Mutating a nanobody against Buchnera MtnN

The target was 5'-methylthioadenosine/S-adenosylhomocysteine nucleosidase (MtnN) from Buchnera aphidicola subsp. Baizongia pistaciae.

Target sequence: MKKEIKKNYRIGIIAALQQEVQILFNKLKNYKINKISNITFYIGNIHNIHVVLAKSGVGKVFSGITCALLLQKYKVKFIINIGSAGSLNKNLKPGSIIIPTNVCYHDVNLTAFGYSIGQIKNCPKTFLSNTLMLKLTEKYLFENKIKYQKKLMISGDIFIDTCEKKSLLKKRFPKAIAVDMEAAAIAHVCYQFNIPILIIKSISDSSDINAADNFKYFINLASKNSSLVTINVLQTLFKNTKNILFDNNNRC

Starting nanobody, numbered sequentially along the chain: EVQLLESGGGEVQPGGSLRLSCAASGFTFSSYYMSWYRQAPGKQREWVSVITSGGSTNYAESVKGRFTISRDNAKNTLYLQMSSLRAEDTAVYYCASHYDLSSGYTYDYDYWGQGTLVTVKP

Co-folded model of the target and the binder:
């Protein structure tokens, strides 16, 4: 008796910047590099899982294009968005780990047509992270006594670097704990294609007047933390798929 | 368990100097980025300065040229040398560590100590 293993079970991992992908790239085995425009794809294996790692560039359009290419060209079955985020919560220092339950845009306003702030027409109010993968990630974090936050994160094509902008976002999205420039766009593409997403971020700044300087000094720390969580989540997935792969390898 | 114990605050005249200390325990101090934050009455806590595990430093624009962050890894101690103090520097000062998963150590990085009060008299 055979258990069927998906022939091209691939995970897409996407971040905007080289610092945000570098640690995962260093873990890739038997890899190839492919560039499309200014988007770089690294195709290989981490922990015997087929991975397509992508450096998308900053912002909604770059990350959306990259995600669509991961889904359609490389046929990935699951997306993990990693990297850094700005904090909207005073208790989230640089290095803190965030596993958003949901994301939405902060720079979309269709309220004149009866939608909620941040909601795109014909889309849910927020895009949800995959529940099973959240549960697996939380189990890893809990077992290792790693503190994290799991709440709303918001995205837009604005780097938040003033108290005025930060205060406005906190007023409009009181449940939001962090802000980035990619996650909602990636989740939106995943929603359109019915592909599960997991988002793993680490804080690089406090979205205030010092945000740009903090980003420069904390981006490597934030990138390390988001990457290491991701590596351990992939190990958990490998253990599950190892049972399936092991059943196939038991043939005489 | 993690402890961060700030000291060295006090009252000072404008233009004066103070040196703050932060004694750290319960984690591998040398492996972590360390920062100073401050909170003035009625305001939000704000970042002041960072020193990386490798010794690189940076400062908020409001304190550049006046404050110097340093660390003594042998004593598990973080320092902030403050000079040319101004009334707007009046605040409770907190030290903080920044979580680094590669260190293999887990701790509560939401931790904030009591801080140390710096008062610059008008």
């Amino acid at each position: 008796m055979k258990k069927e293993i998906k022939k091209n079970y691939r995970i897409g991992i996407i971040a905007a910047l080289q610092q945000e992908v570098q640690i995962l790239f260093n873990k890739l085995k038997n890899y190839k590099i492919n560039k499309i425009s200014n988007i770089t794809f690294y195709i290989g294996n981490i922990h015997n899982i087929h991975v397509v790692l992508a450096k998308s560039g900053v912002g909604k359009v770059f990350s959306g294009i990259t995600c669509a290419l991961l889904l359609q060209k490389y046929k990935v079955k699951f997306i993990i968005n990693i990297g850094s985020a700005g904090s909207l919560n005073k208790n989230l220092k640089p290095g803190s780990i965030i596993i958003p339950t949901n994301v939405c845009y902060h720079d979309v306003n269709l309220t004149a047509f009866g939608y909620s702030i941040g909601q795109i027409k014909n889309c849910p109010k927020t895009f949800l992270s995959n529940t099973l993968m959240l549960k697996l990630t939380e189990k890893y974090l809990f077992e290792n006594k790693i503190k994290y936050q799991k709440k709303l994160m918001i995205s837009g094509d604005i780097f938040i670097d003033t108290c005025e902008k930060k205060s406005l976002l906190k007023k409009r999205f009181p449940k939001a704990i962090a802000v980035d420039m990619e996650a909602a766009a990636i989740a939106h593409v995943c929603y359109q294609f019915n592909i599960p997403i997991l988002i793993i971020k680490s804080i690089s700044d406090s979205s205030d007047i010092n945000a740009a300087d903090n980003f420069k000094y904390f981006i490597n720390l934030a990138s390390k933390n988001s990457s290491l969580v991701t590596i351990n989540v992939l190990q958990t997935l490998f253990k599950n798929t190892k049972n399936i792969l092991f059943d196939n390898n038991n043939r005489c | 368990e993690v402890q961060l114990l700030e000291s060295g605050g006090g009252e000072v005249q404008p233009g004066g100097s103070l040196r703050l200390s932060c004694a750290a325990s319960g984690f591998t101090f040398s492996s972590y980025y360390m920062s100073w934050y401050r909170q003035a009455p009625g305001k939000q806590r704000e970042w002041v300065s960072v020193i990386t595990s490798g010794g690189s430093t940076n400062y908020a624009e409001s304190v550049k040229g006046r404050f110097t962050i340093s660390r003594d890894n042998a004593k598990n101690t973080l320092y902030l040398q403050m000079s040319s103090l101004r009334a707007e520097d009046t605040a409770v000062y907190y030290c903080a560590s920044h979580y680094d998963l590669s260190s293999g150590y887990t701790y509560d990085y939401d931790y904030w100590g009591q801080g140390t009060l710096v008062t610059v008299k008008p």

Every structure and effect on binding described here was a computed estimate rather than a measurement.

1. With Y99T in CDR3, the binder was predicted to bind about as strongly as the starting design, which remained the baseline. Threonine gave up the tyrosine's packing against target I97 and I146 but touched target G95. The backbone hydrogen bond to target N225 survived, suggesting that the ring was dispensable.

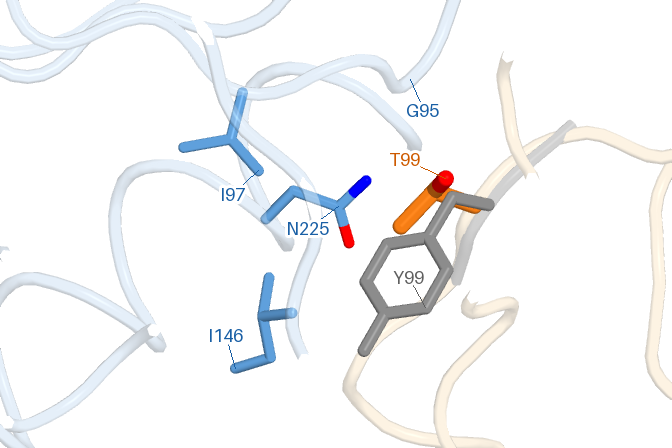
Y99T beside target G95, I97, I146 and N225, with the old side chain gray, the new one orange and target residues blue. In every panel, a dashed line is a polar contact in that particular model; the text follows the consensus of the predictions, so the two can differ.

2. When T106V was introduced in CDR3, the target was expected to be held equally tightly. Valine, similar in shape to threonine but nonpolar, stayed against target N144 and left target K145. Binder Y107 and D108 picked up contacts with that lysine, perhaps compensating. The baseline stood.

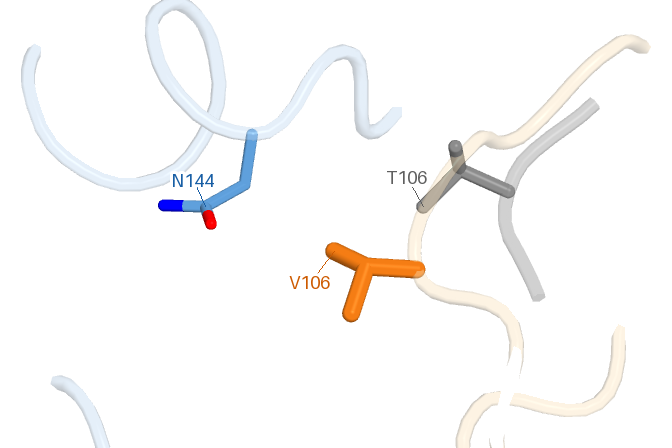
T106V near target N144, with the old binder overlaid on the new pose.

3. The mutant combining T52S in CDR2 with T106V was predicted to be the stronger binder and became the baseline. Unlike the threonine, S52 made a backbone hydrogen bond to target Y217, and binder Y33 and V50 also settled against that tyrosine. Position 106 lost touch with target N144 and K145. Since T106V alone had been neutral, the gain probably required the smaller serine, alone or together with the valine.

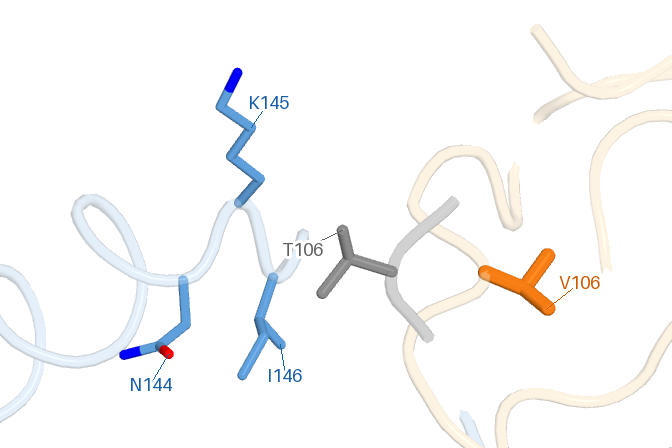
T106V with target N144, K145 and I146.

4. With S56Y in CDR2, the binder was predicted to bind far less strongly, and the mutation was dropped. Serine had made a backbone hydrogen bond to target Y217, whereas the mutant could not be placed reliably on the target. There may have been no room for an aromatic ring.

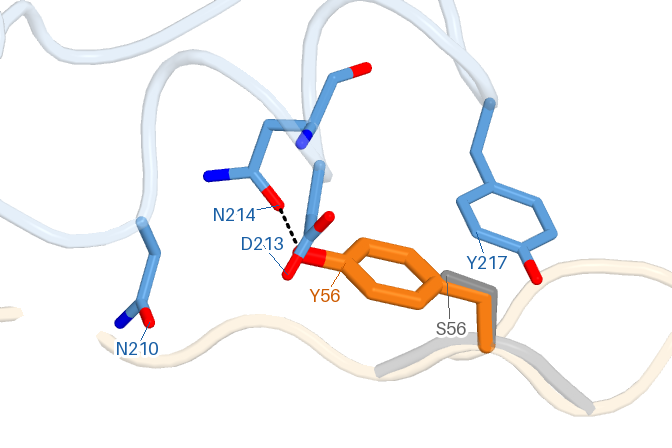
S56Y near target N210, D213, N214 and Y217, with the old binder overlaid on the new pose.

5. When Y105E and Y109M were introduced in CDR3, the modelled grip was about equally tight, leaving the baseline unchanged. Glutamate lost the tyrosine's contact with target I146. Methionine kept the backbone hydrogen bond to target K93 but lost contacts with target S96, K147 and Y148. New contacts from binder Y99 to target K147 may have offset these losses.

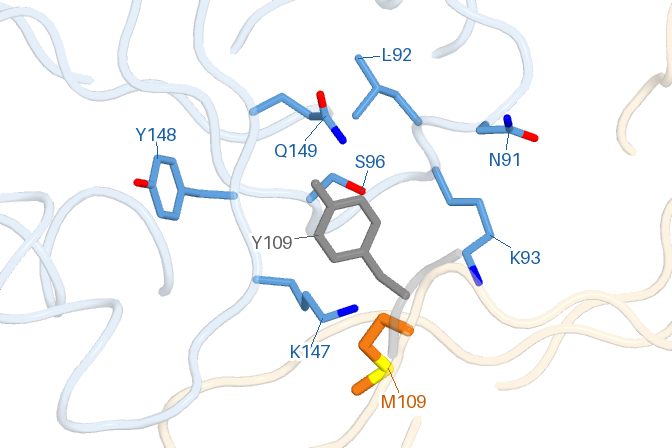
Y109M among target residues including K93, S96, K147 and Y148.

6. The CDR3 mutant D100H was a far weaker binder in the prediction and was discarded. Aspartate had rested against target L221 and formed a salt bridge with target K224. No trustworthy binding arrangement emerged with histidine, plausibly because this bulkier, mostly neutral residue could not replace the charge pair.

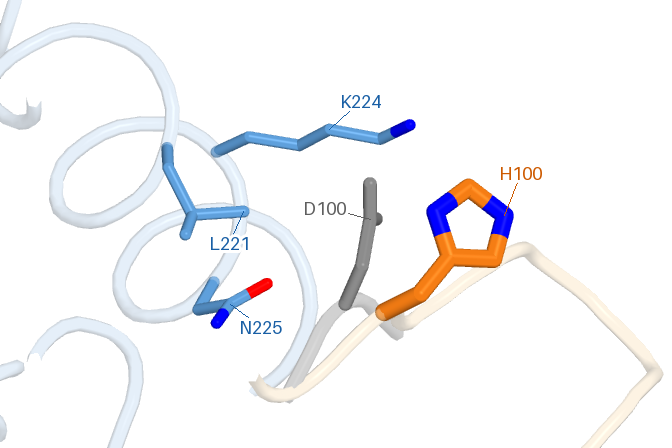
D100H with target L221, K224 and N225.

7. With Y105D, the binder was predicted to bind slightly more strongly, and this mutant became the baseline. Aspartate gave up the ring's packing against target I146 and found no lasting partner. Elsewhere, binder H98, L101 and V106 gained contacts with target K93, V229 and K145, respectively, while packing against target S96 and I97 diminished. Any benefit appeared indirect.

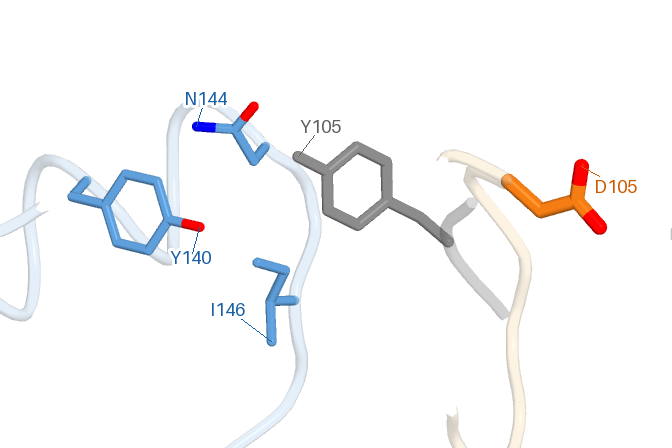
Y105D with target Y140, N144 and I146.

8. When S56T was paired with A96T, at the base of CDR3, the target was expected to be held about as tightly, so neither was kept. T56 preserved the backbone hydrogen bond to target Y217. T96 hydrogen-bonded to target K93, which alanine had only packed against, but that lysine lost its salt bridge with binder D110 and its contact with binder H98.

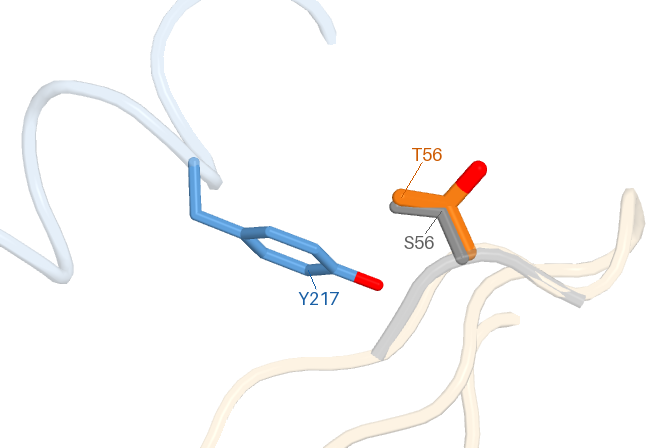
S56T beside target Y217.

9. The mutant carrying A96T and S103T was computed to be neither stronger nor weaker, and the baseline stayed. T96 brought the same exchange of partners around target K93. Position 103, in CDR3, made no persistent contact as either serine or threonine.

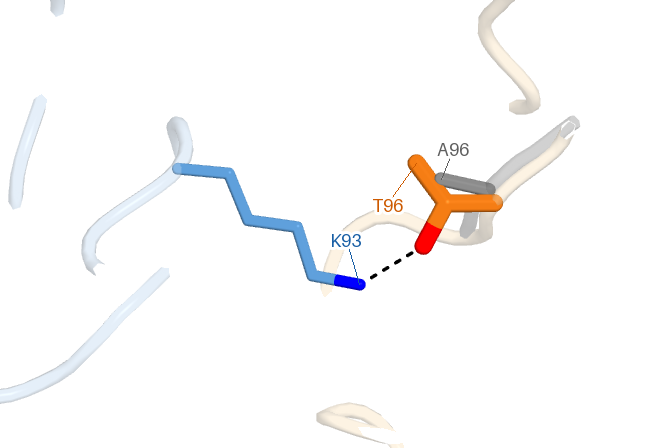
A96T beside target K93.

10. With S53T in CDR2 alongside A96T, the binder was predicted to bind just as strongly, and the baseline was retained. Neither residue at position 53 steadily engaged the target. The hydrogen bond from T96 to target K93 again came with the loss of binder D110's salt bridge to it.

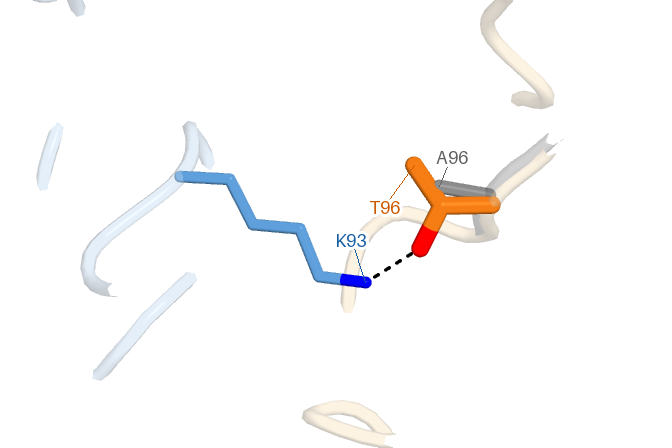
A96T and the neighboring target K93.

11. When A96T was introduced alone, the modelled hold was equally tight, and the baseline again stood. The added hydroxyl suited the amino group of target K93, but binder H98 lost contact with that lysine and binder D108 lost its salt bridge to target K147. Gains and losses seemed to cancel.

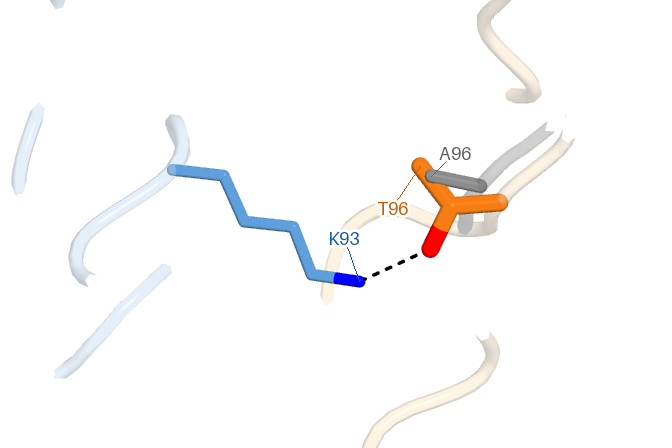
The single mutation A96T with target K93.

12. The mutant combining S56T, A96T and S103T was predicted to be the slightly stronger binder and became the baseline. T56 now packed against target Y217 while keeping its backbone hydrogen bond, T96 bonded to target K93, and T103 remained without a steady partner. The extra packing may have helped, but the subsets tried earlier had been neutral, so no single mutation could be credited.

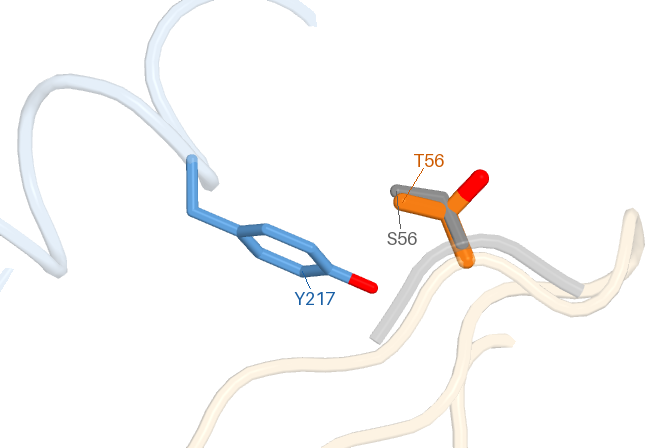
S56T in the triple mutant, beside target Y217.

13. With Y107D in CDR3, the binder was predicted to bind less strongly, and the tyrosine was kept. It had only grazed target K145, whereas aspartate formed a salt bridge there. However, backbone hydrogen bonds from binder E61 to target N210 and from binder Y109 to target K93 disappeared. An attractive local charge pair apparently did not repay the disturbance elsewhere.

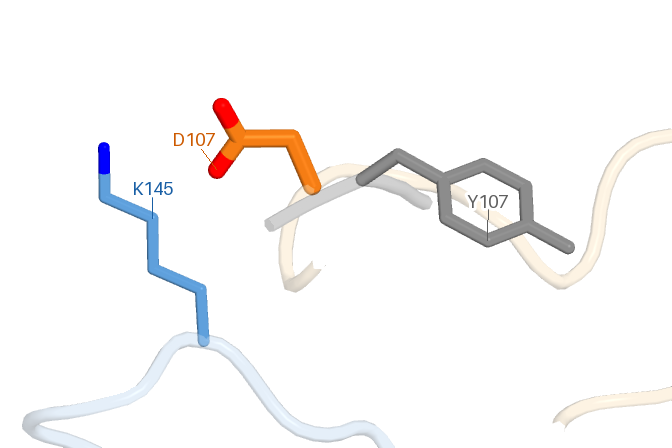
Y107D beside target K145.

14. When D105E was introduced, the target was expected to be held equally tightly, and the baseline kept its aspartate. Neither acidic side chain made lasting contact with the target, which probably explained why the extra length mattered little.

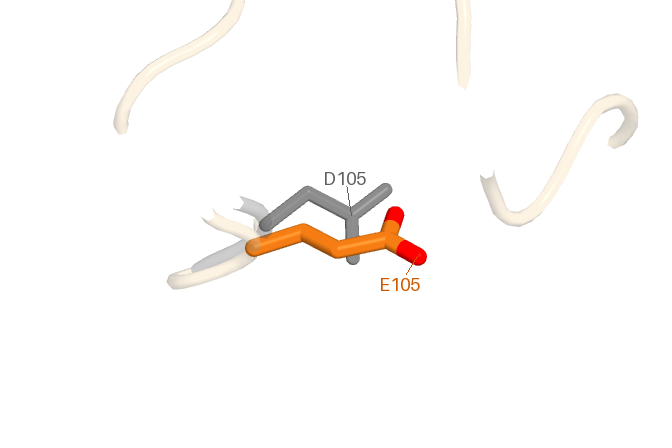
D105E, with no target residue close enough to be drawn.

The best design was mutant 12, carrying T52S, S56T, A96T, S103T, Y105D and T106V. It was predicted to bind far more strongly than the starting nanobody, and its interface was modelled with confidence.

Final sequence: EVQLLESGGGEVQPGGSLRLSCAASGFTFSSYYMSWYRQAPGKQREWVSVISSGGTTNYAESVKGRFTISRDNAKNTLYLQMSSLRAEDTAVYYCTSHYDLSTGDVYDYDYWGQGTLVTVKP

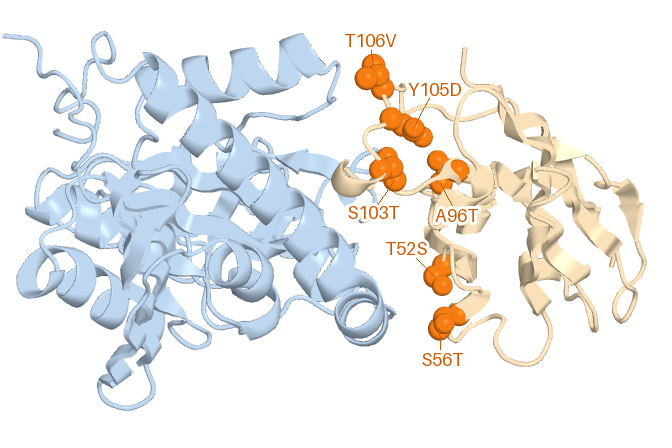
The final complex, with the target pale blue, the binder pale orange and the mutated side chains as orange spheres.

The predictions favored a binder that covered target Y217, F218 and L221 with aromatic and nonpolar side chains such as Y33 and V50, supported by small hydroxyl-bearing residues at 52 and 56. In CDR3, they favored aspartate at 100, opposite target K224. The best model also placed hydrophobic L101 against target I146, L228 and V229, acidic D108 against target K147, and the backbone of S97 and Y109 against target K93, although these contacts were not tested individually. Position 99 tolerated losing its ring, and position 105 did slightly better with an acidic residue. The changes to avoid, by these predictions, were a bulky ring at 56, histidine in place of the acid at 100, and aspartate in place of tyrosine at 107.